# A strand and two helices against a plant isoprenoid enzyme

A cysteine sits in the middle of one of the target's beta strands, flanked by valines, with its backbone free to pair with a partner. A second target strand runs close by, leaving a slot between the two that a binder can fill with a strand of its own.

The target is chloroplastic 2-C-methyl-D-erythritol 4-phosphate cytidylyltransferase from Pentapetalae, an enzyme of the plastid pathway that makes isoprenoid precursors. The binder is an 81-residue miniprotein.

Every pose and every effect described here is computed: a structure prediction model's view of the interface stands in for measurement, and real binding is untested.

Target: MSILCSFYTFTQMLEVKEIVVVCDPSYKDVFEDVKGNSQVQLKFALPGKERQDSVYNGLQAVDSNSELVCVHDSARPLVLQGDVQKVLKDGLLNGAAVLGVPVKATIKEANTESFVVRTLDRKTLWEMQTPQVIKPNLLREGFELVNREGLEVTDDVSIVEHLKHPVYITEGSYTNIKVTTPDDLLLAERILNINSGESS

Starting binder: MKKILKNFKIVVILLQDPESFLKKFISKRIIKEFAKIIKNVGSSQPKNEIEDIKRQLIIFKAFRKLYKIFLKNYKKKKKKK

Computed backbone of the complex, before any changes:
């Protein structure tokens, strides 16, 4: 399971003091086993109806004296620890940061009749990944605004964009793919083989 | 970056994938065996990016092996039924 891969990565990082796993409670013992002798504090929260509700539930378990919250999709098990370190640093410096990569594909804006409206300038376009890193009081303030006014939420940093707070983009790696289908397993292993220096 | 980051209380919120295709087809017993493999890959922060990738590769080879076993059993069951 990709969540155990992602969890393992964070248990091995000395920078991470606490992990709140948003999951079905029936799997708590599995996470305790993977944690092993790691000094990280392990907590759990229930999944919500939507992504932002799960983030909100996780946030309620975070200690009030915590200085930075790192929200990560378990579906991104290939994230590199070096990239996590970079986005954590940028989040501390800027208040909010997100991993992203420059868009490679040509992107078109289309209308509701499936015709091209325009080609977007790729030089300014980034594909968002996770982790997305936010100071906890900023995230709480964002949730208050979004919930009060019924605002649209997409990714985690979109919550603080409603506050008009700047969000920094830390350049990540194209190998930080989502793994959600069987074909993604094949791709993930191929990426890891190439980048480890192994030939097939 | 290592020393500065360790001075801060950093918390990870890790979100479960609710649509995991493997949850449907793999028992909790098999997930526990996978967790044992993950636990034994390493006990300290990897020294560099190459070690990080090599650990991930060991984990993903095990992950893909479990899926191959599932596919073989699923195909056999489908033919008999």

The cysteine is the target's Cys70. In the starting model, binder residues 10 to 15 form a strand that pairs with target residues 17 to 22 on one side and 68 to 74 on the other. The binder's first helix lies near the target's Tyr27 and Asp29, and its second runs along Leu78, Leu185 and Leu192. Each mutant below is compared with the reference, meaning the best design so far.

## Phenylalanine 60 to isoleucine

Phe60 is on the binder's second helix, where its ring reaches the target's Cys5, Pro77, Leu78, Leu185, Ala188 and Leu192. The mutation keeps the position greasy but removes the ring.

Per the model, phenylalanine 60 to isoleucine probably boosts affinity for the target, and the mutant becomes the reference. Ile60 gives up Cys5 and Pro77, keeps the other four and adds Glu189. A smaller side chain may simply suit this groove better than a bulky ring.

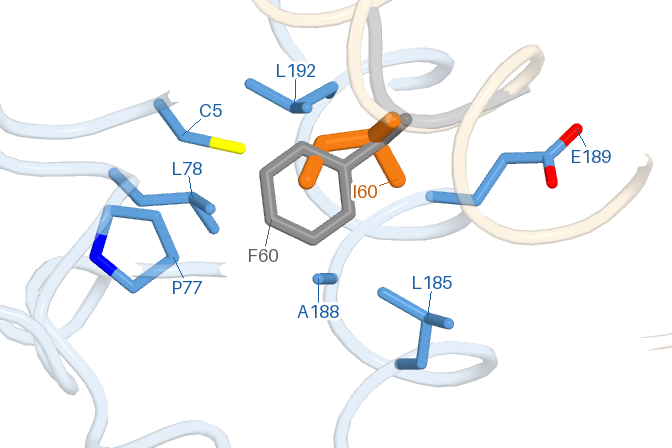
Phenylalanine 60 (gray) to isoleucine (orange), with target residues including Leu78, Leu185, Ala188 and Leu192 in blue. Here and below, any dashes link polar atoms that lie close in one sampled model; the discussion ignores those that don't recur across predictions.

## Lysine 23 to aspartate

Lys23 lies in the loop before the binder's first helix and has no lasting contact with the target. The mutation replaces its positive charge with a shorter, negative side chain.

Following lysine 23 to aspartate, the target is expected to be bound better than by the reference, so this mutant takes over. The side chain of Asp23 now hydrogen-bonds to the backbone of the target's Met1, and neighboring Leu22 settles against Val179 and Thr180. The new hydrogen bond is a plausible source of the gain.

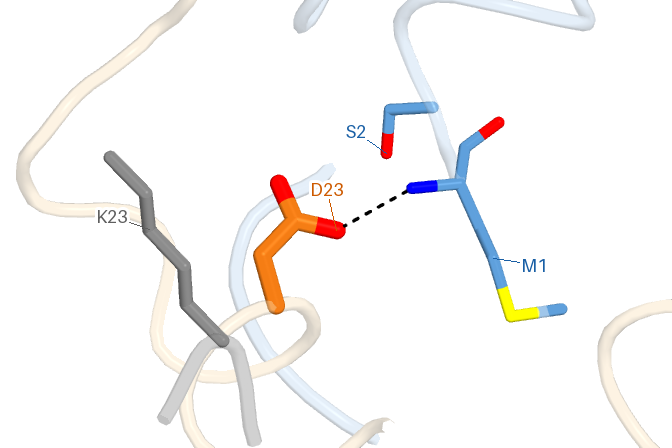
Lysine 23 to aspartate, beside the target's Met1 and Ser2.

## Leucine 57 to lysine

Leu57, on the second helix, touches the target's Leu192 and Asn193 near the edge of the interface. Lysine is longer and charged.

If leucine 57 to lysine is engineered into this binder, the target is predicted to find it an unchanged partner; the reference stays. Lys57 keeps both neighbors and adds hydrogen bonds to Asn193 and Ser196. Those bonds may only offset the cost of giving up a greasy side chain.

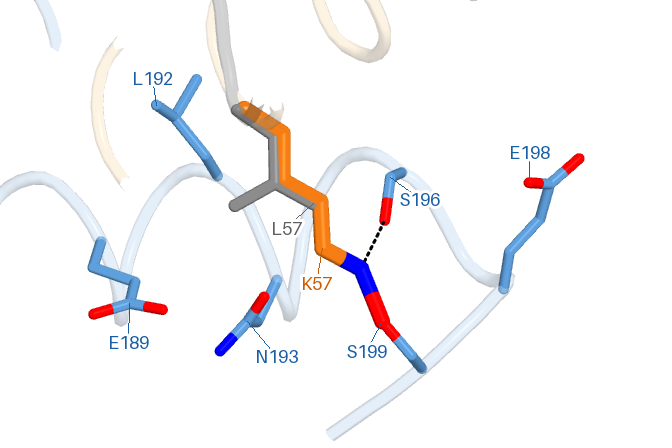
Leucine 57 to lysine, near the target's Leu192, Asn193 and Ser196.

## Isoleucine 59 to leucine

Ile59 rests against the target's Cys5 and Tyr8 from the second helix. Leucine has the same atoms in a different branching pattern.

Per the model, isoleucine 59 to leucine probably does not alter affinity for the target, and the reference is kept. Leu59 meets the same two residues, as might be expected of a side chain equal in size and greasiness.

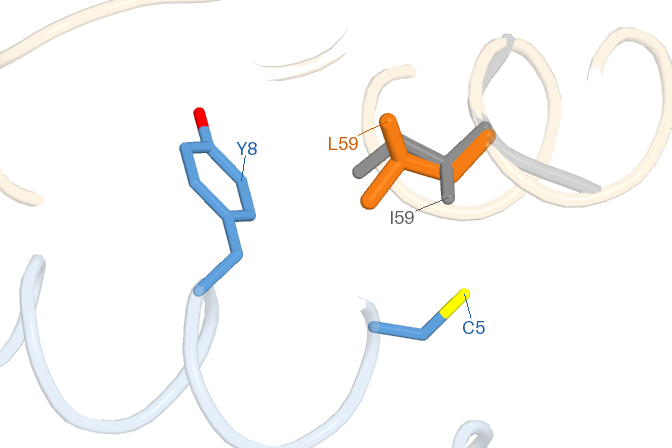
Isoleucine 59 to leucine, against the target's Cys5 and Tyr8.

## Leucine 14 to phenylalanine

Leu14 is in the binder's central strand. Its side chain sits among the target's Ile3, Ser6, Phe7, His72 and Ser74, while its backbone pairs with Val20 and Val22. Phenylalanine is considerably bulkier.

Following leucine 14 to phenylalanine, the target is expected to be bound far worse than by the reference, which remains in place. The backbone pairing survives, and the ring even reaches Phe10, Val21 and Phe31, but Ile3 is lost. The likeliest reason is size: an enclosed strand position may have no room for the ring without strain.

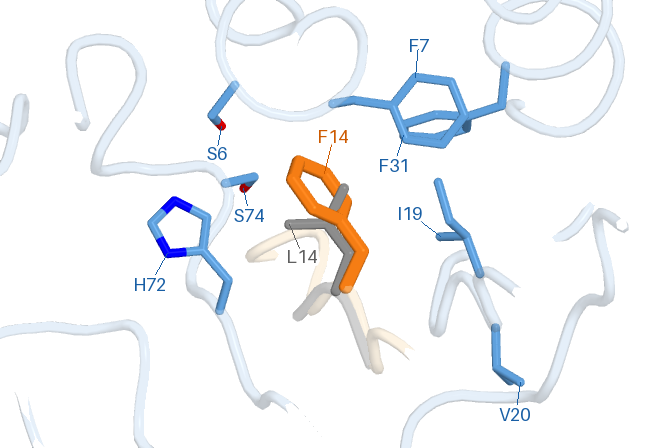
Leucine 14 to phenylalanine, among the target's Ser6, Phe7, Phe31, His72 and Ser74.

## Valine 12 to alanine

Val12, two residues earlier in the strand, touches the target's Phe10, Val16, Ile19 and Cys70, and its backbone pairs with Glu18 and Val20. Alanine trims the side chain to a single methyl group.

If valine 12 to alanine is engineered into this binder, the target is predicted to find it an unchanged partner, and the reference stands. Ala12 keeps only Phe10 as a side-chain neighbor, yet its backbone pairing is intact. Binder Leu14 also moves against Phe10 and Ile19, which may make up for the lost bulk.

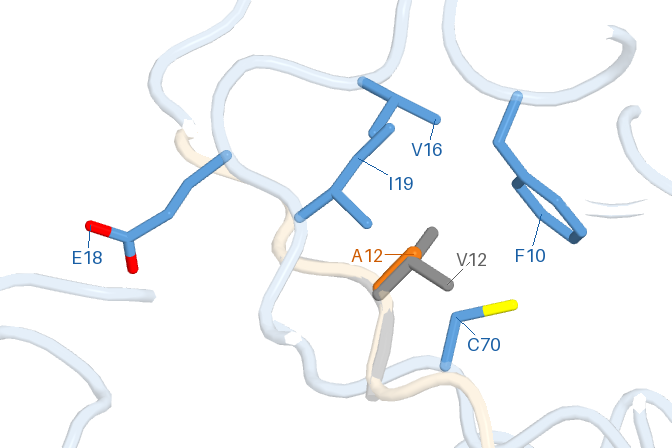
Valine 12 to alanine, near the target's Phe10, Val16, Ile19 and Cys70.

## Lysine 54 to leucine

Lys54 is on the second helix and only grazes the target's Ser196. Leucine removes the charge and adds greasy surface.

Per the model, lysine 54 to leucine probably does not alter affinity for the target, so the reference is unchanged. Leu54 does make firmer contact with Ser196, but a greasy side chain has little to gain from a small polar one.

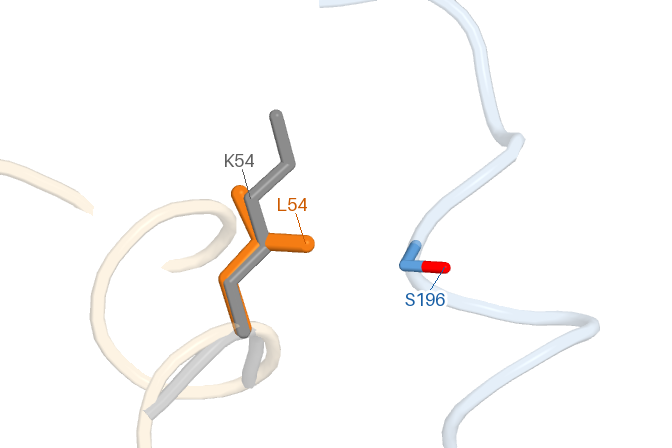
Lysine 54 to leucine, beside the target's Ser196.

## Leucine 5 to methionine, lysine 54 to glutamine, isoleucine 59 to asparagine

Leu5, in the loop leading to the strand, covers the target's Glu15, Gln85, Leu88 and Lys89. Lys54 grazes Ser196, and Ile59 sits on Cys5 and Tyr8. This mutant changes all three.

Following these mutations, the target is expected to be bound far worse than by the reference, which is retained. Met5 and Gln54 have no lasting contact with the target, and Asn59 makes only slight contact with Tyr8 and Thr9. Losing greasy contact at positions 5 and 59 is a reasonable suspect, but the three changes cannot be separated.

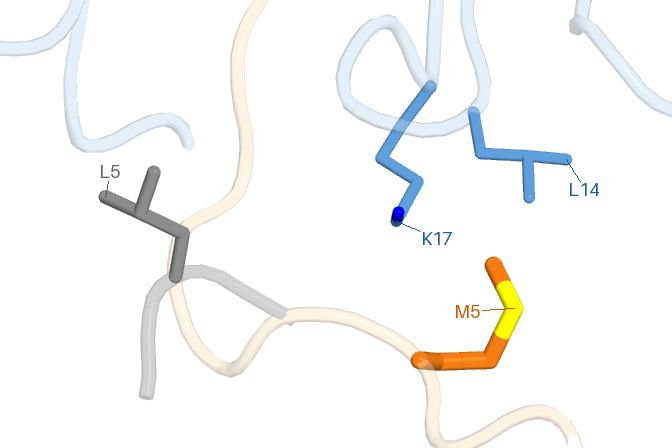
Leucine 5 to methionine, with the old binder laid onto the new pose, near the target's Leu14 and Lys17.

## Valine 11 to arginine, leucine 57 to lysine, isoleucine 59 to leucine

Val11, in the central strand, touches the target's Glu18 and Val62 while its backbone pairs with Leu68 and Cys70. Leu57 meets Leu192 and Asn193; Ile59 meets Cys5 and Tyr8.

If these mutations are engineered into this binder, the target is predicted to find it a looser partner, and the reference holds. Arg11 gains a salt bridge with Glu18 and reaches Ser66, and the other two positions contact the target much as they did when changed singly. Since each of those was neutral alone, suspicion falls on arginine 11, where a charge may sit poorly beside Val62.

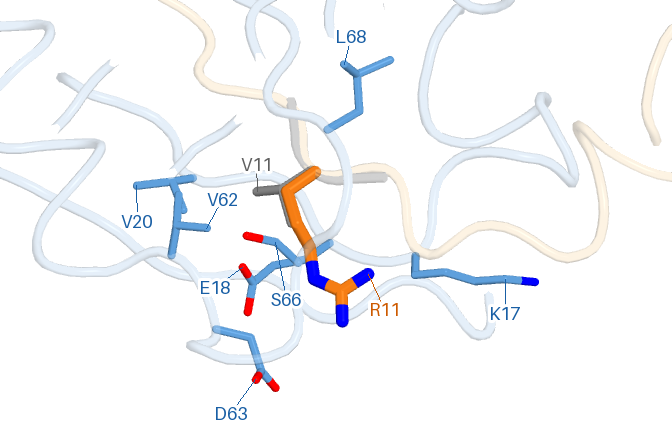
Valine 11 to arginine, near the target's Glu18, Val62 and Ser66.

## Lysine 9 to arginine

Lys9 comes just before the strand. Its side chain forms a salt bridge with the target's Asp63 and lies against Ser66, and its backbone pairs with Glu67 and Leu68. Arginine keeps the positive charge.

Per the model, lysine 9 to arginine probably does not alter affinity for the target; the reference is kept. Arg9 holds on to Asp63 and adds a salt bridge with Glu18 and a hydrogen bond to Gln41. Extra polar contacts at this edge seem to buy little, perhaps because water competes for them.

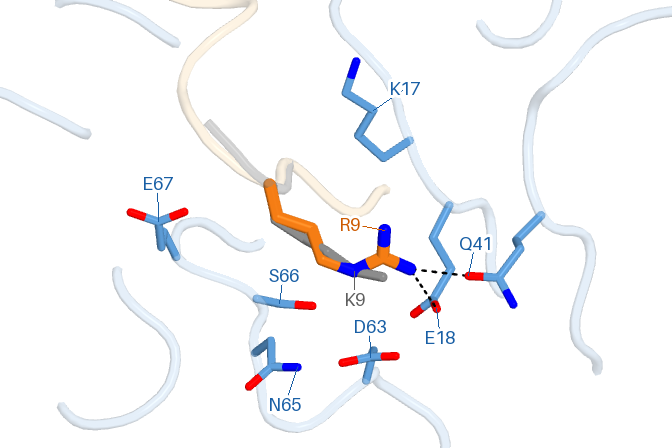
Lysine 9 to arginine, with the target's Glu18, Gln41, Asp63 and Ser66.

## Lysine 28 to tyrosine, serine 44 to arginine, isoleucine 60 to leucine

Lys28, on the first helix, forms a salt bridge with the target's Asp29 and hydrogen-bonds to the backbone of Ser26. Ser44 uses its own backbone to hydrogen-bond to Gln12. Ile60 sits among Leu78, Leu185, Ala188, Glu189 and Leu192.

Following these mutations, the target is expected to be bound far worse than by the reference, which stays. Tyr28 keeps a hydrogen bond to Asp29 but loses the salt bridge, Arg44 loses its contact, and Leu60 no longer reaches Leu78 or Leu185. Any of these losses could contribute, and the mutant does not say which matters most.

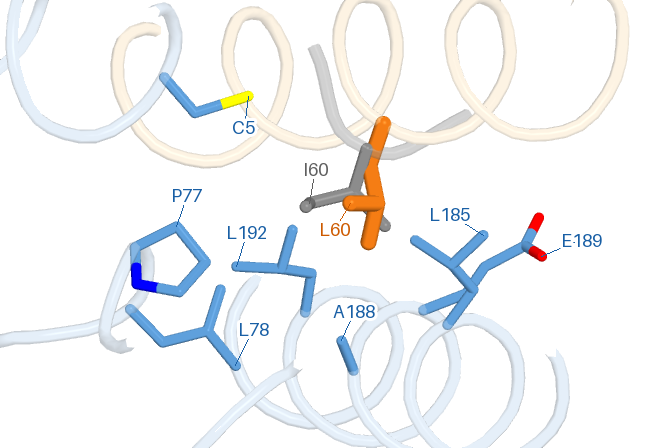
Isoleucine 60 to leucine, near the target's Leu78, Leu185, Ala188 and Leu192.

## Leucine 22 to phenylalanine

Leu22, in the loop before the first helix, touches the target's Val179, Thr180, Thr181, Pro182 and Leu185, and its backbone pairs with Thr180. Phenylalanine is larger and aromatic.

If leucine 22 to phenylalanine is engineered into this binder, the target is predicted to find it an unchanged partner, and the reference remains. Phe22 loses Val179 and the backbone pairing but keeps the other four neighbors. Its larger greasy surface may balance what is lost.

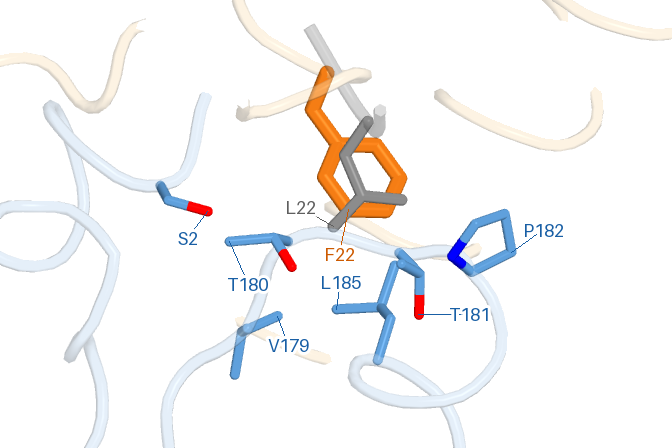
Leucine 22 to phenylalanine, near the target's Val179, Thr180, Pro182 and Leu185.

## Lysine 9 to asparagine

Position 9 comes up again, with the reference still carrying the lysine that bridges to the target's Asp63. Asparagine is shorter and uncharged.

Per the model, lysine 9 to asparagine probably does not alter affinity for the target, so the reference is untouched. The salt bridge goes, a hydrogen bond to the backbone of Asn65 appears, and the backbone pairing with Glu67 and Leu68 persists. Here the backbone probably matters more than the side chain.

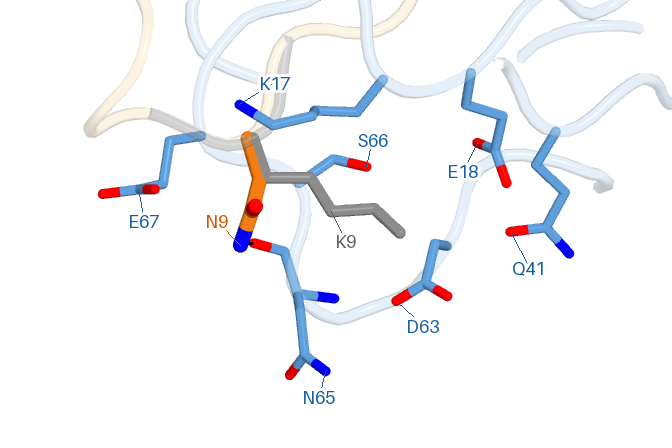
Lysine 9 to asparagine, near the target's Asp63, Asn65 and Ser66.

## Lysine 6 to glutamate, phenylalanine 21 to glutamate, glycine 42 to proline

Lys6 lies along the target's Leu14 and Glu15 and makes a backbone hydrogen bond to Lys17. Phe21 touches Pro182 and pairs through its backbone with Thr180. Gly42, between the helices, makes a backbone hydrogen bond to Tyr8.

Following these mutations, the target is expected to be bound better than by the reference, and the mutant replaces it. All three positions keep the contacts they had, so the contacts do not explain the gain, and credit cannot be divided among the three.

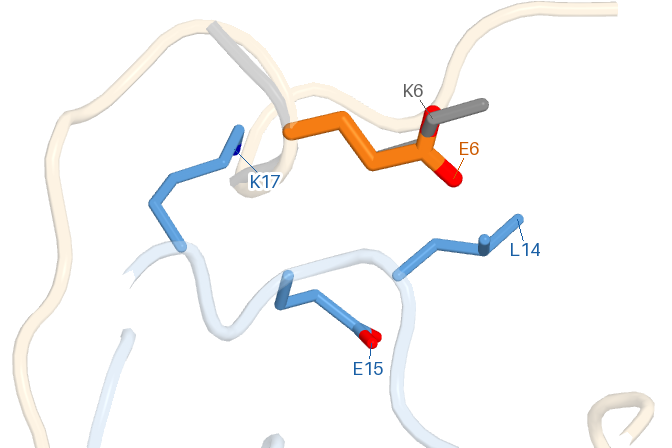
Lysine 6 to glutamate, near the target's Leu14, Glu15 and Lys17.

## Valine 11 to arginine, isoleucine 31 to phenylalanine, serine 44 to glycine

Val11 again starts out against the target's Glu18 and Val62. Ile31, on the first helix, touches Tyr27 and Val30, while Ser44 brushes Gln12.

If these mutations are engineered into this binder, the target is predicted to find it a looser partner; the reference stays. Arg11 regains its salt bridge with Glu18, Phe31 spreads onto Met1, Ile3, Leu4 and the target's own Phe31, and Gly44 makes a backbone hydrogen bond to Gln12. More contacts do not help here. Arginine 11 is again a suspect, though not an isolated one.

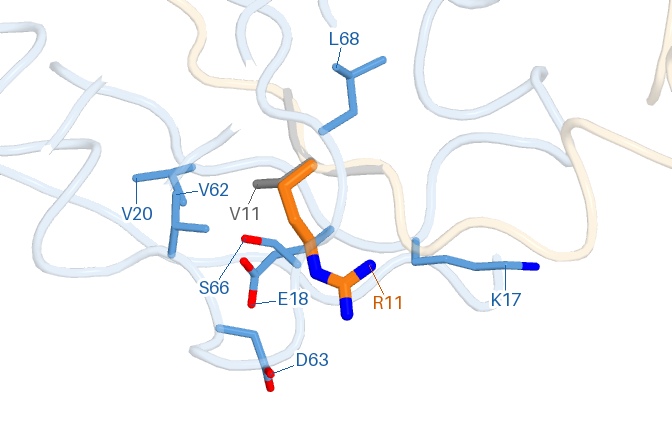
Valine 11 to arginine in the newer reference, near the target's Glu18, Val62 and Ser66.

## Glutamine 56 to leucine

Gln56, on the second helix, lies against the target's Leu78 and Leu192, and its side chain hydrogen-bonds to the backbone of Val79. Leucine is similar in size but cannot form that bond.

Per the model, glutamine 56 to leucine probably lowers affinity for the target, and the reference is kept. Leu56 retains both greasy neighbors, so the missing hydrogen bond is the likeliest reason.

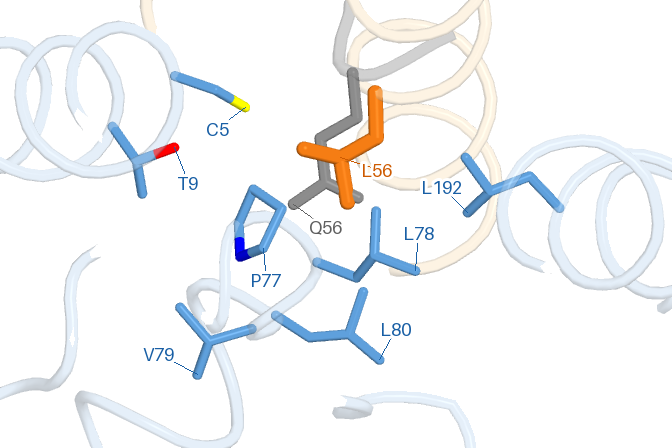
Glutamine 56 to leucine, near the target's Leu78, Val79 and Leu192.

## Leucine 5 to glutamate, glutamine 16 to tyrosine, leucine 22 to methionine

Leu5 covers the target's Glu15, Gln85, Leu88 and Lys89. Gln16, at the end of the strand, touches Ile3 and Cys23. Leu22 spans Val179 to Pro182 and Leu185.

Following these mutations, the target is expected to be bound far worse than by the reference, which holds. Glu5 loses all its contacts, Tyr16 keeps its own, and Met22 retains only Thr180 and Thr181 while pairing with Met1. A negative charge near Glu15 is a plausible problem, but the mutations came together.

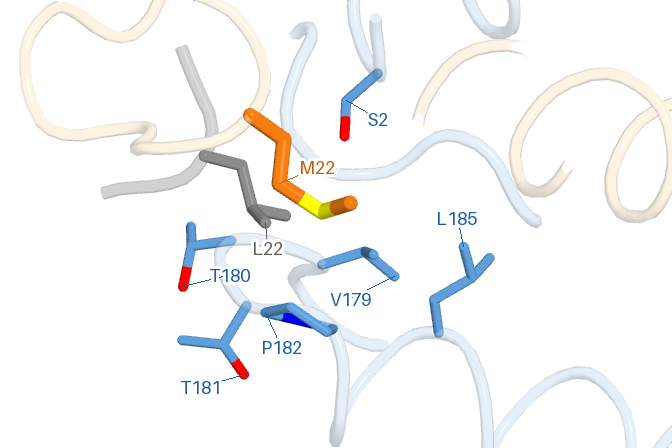
Leucine 22 to methionine, near the target's Val179, Thr180, Pro182 and Leu185.

## Phenylalanine 8 to histidine, valine 41 to alanine, aspartate 52 to asparagine

Phe8 touches the target's Glu67 and Leu92 and makes a backbone hydrogen bond to Lys17. Val41 rests on Tyr8. Asp52 lies on Gln81 and hydrogen-bonds to its backbone.

If these mutations are engineered into this binder, the target is predicted to find it an unchanged partner, and the reference stands. His8 gains a hydrogen bond to Glu67, Ala41 still meets Tyr8, and Asn52 loses its hydrogen bond while binder Glu49 makes one to the same backbone. Such exchanges may cancel out.

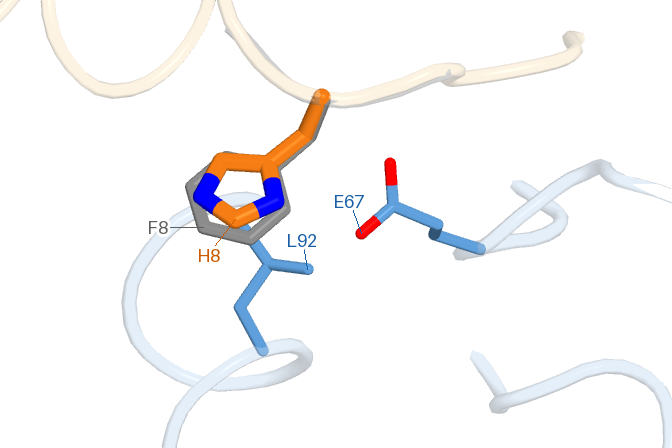
Phenylalanine 8 to histidine, near the target's Glu67 and Leu92.

## The final design

The best design carries isoleucine 60, aspartate 23, glutamate 6, glutamate 21 and proline 42. It is predicted to bind far better than the starting binder.

Final binder: MKKILENFKIVVILLQDPESELDKFISKRIIKEFAKIIKNVPSSQPKNEIEDIKRQLIIIKAFRKLYKIFLKNYKKKKKKK

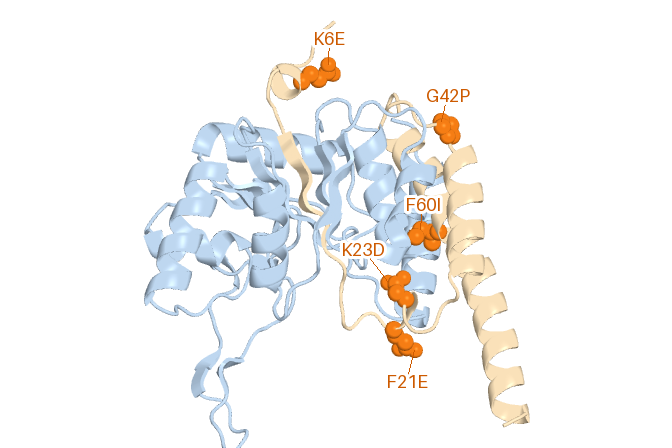
The whole final complex, with the target in pale blue, the binder in pale orange and the side chains that differ from the start as orange spheres.

## What this target wants from a binder

The predictions favor a greasy strand at positions 10 to 15, paired by its backbone with both target strands. Leucine suits position 14, and phenylalanine there should be avoided. Position 12 tolerates alanine. Arginine at 11 appears only in weaker combinations, so valine is the safer choice.

On the second helix, the predictions favor isoleucine over phenylalanine at 60, facing Leu185 and Leu192, and glutamine at 56, where greasiness alone does not replace the hydrogen bond to Val79. Position 59 accepts isoleucine or leucine; asparagine there is doubtful, having been tried only in a poor combination.

In the loops, aspartate at 23 is favored for its reach to the target's first residues. Leucine at 5 looks worth keeping, since both replacements came in much weaker mutants, as did the loss of lysine 28 beside Asp29. Positions 9, 54 and 57 look forgiving when changed singly. The changes at 6, 21 and 42 are favored only as a set.

The broader lesson is that added contacts are not enough: the predictions reward side chains that fit the space and keep the hydrogen bonds already in place.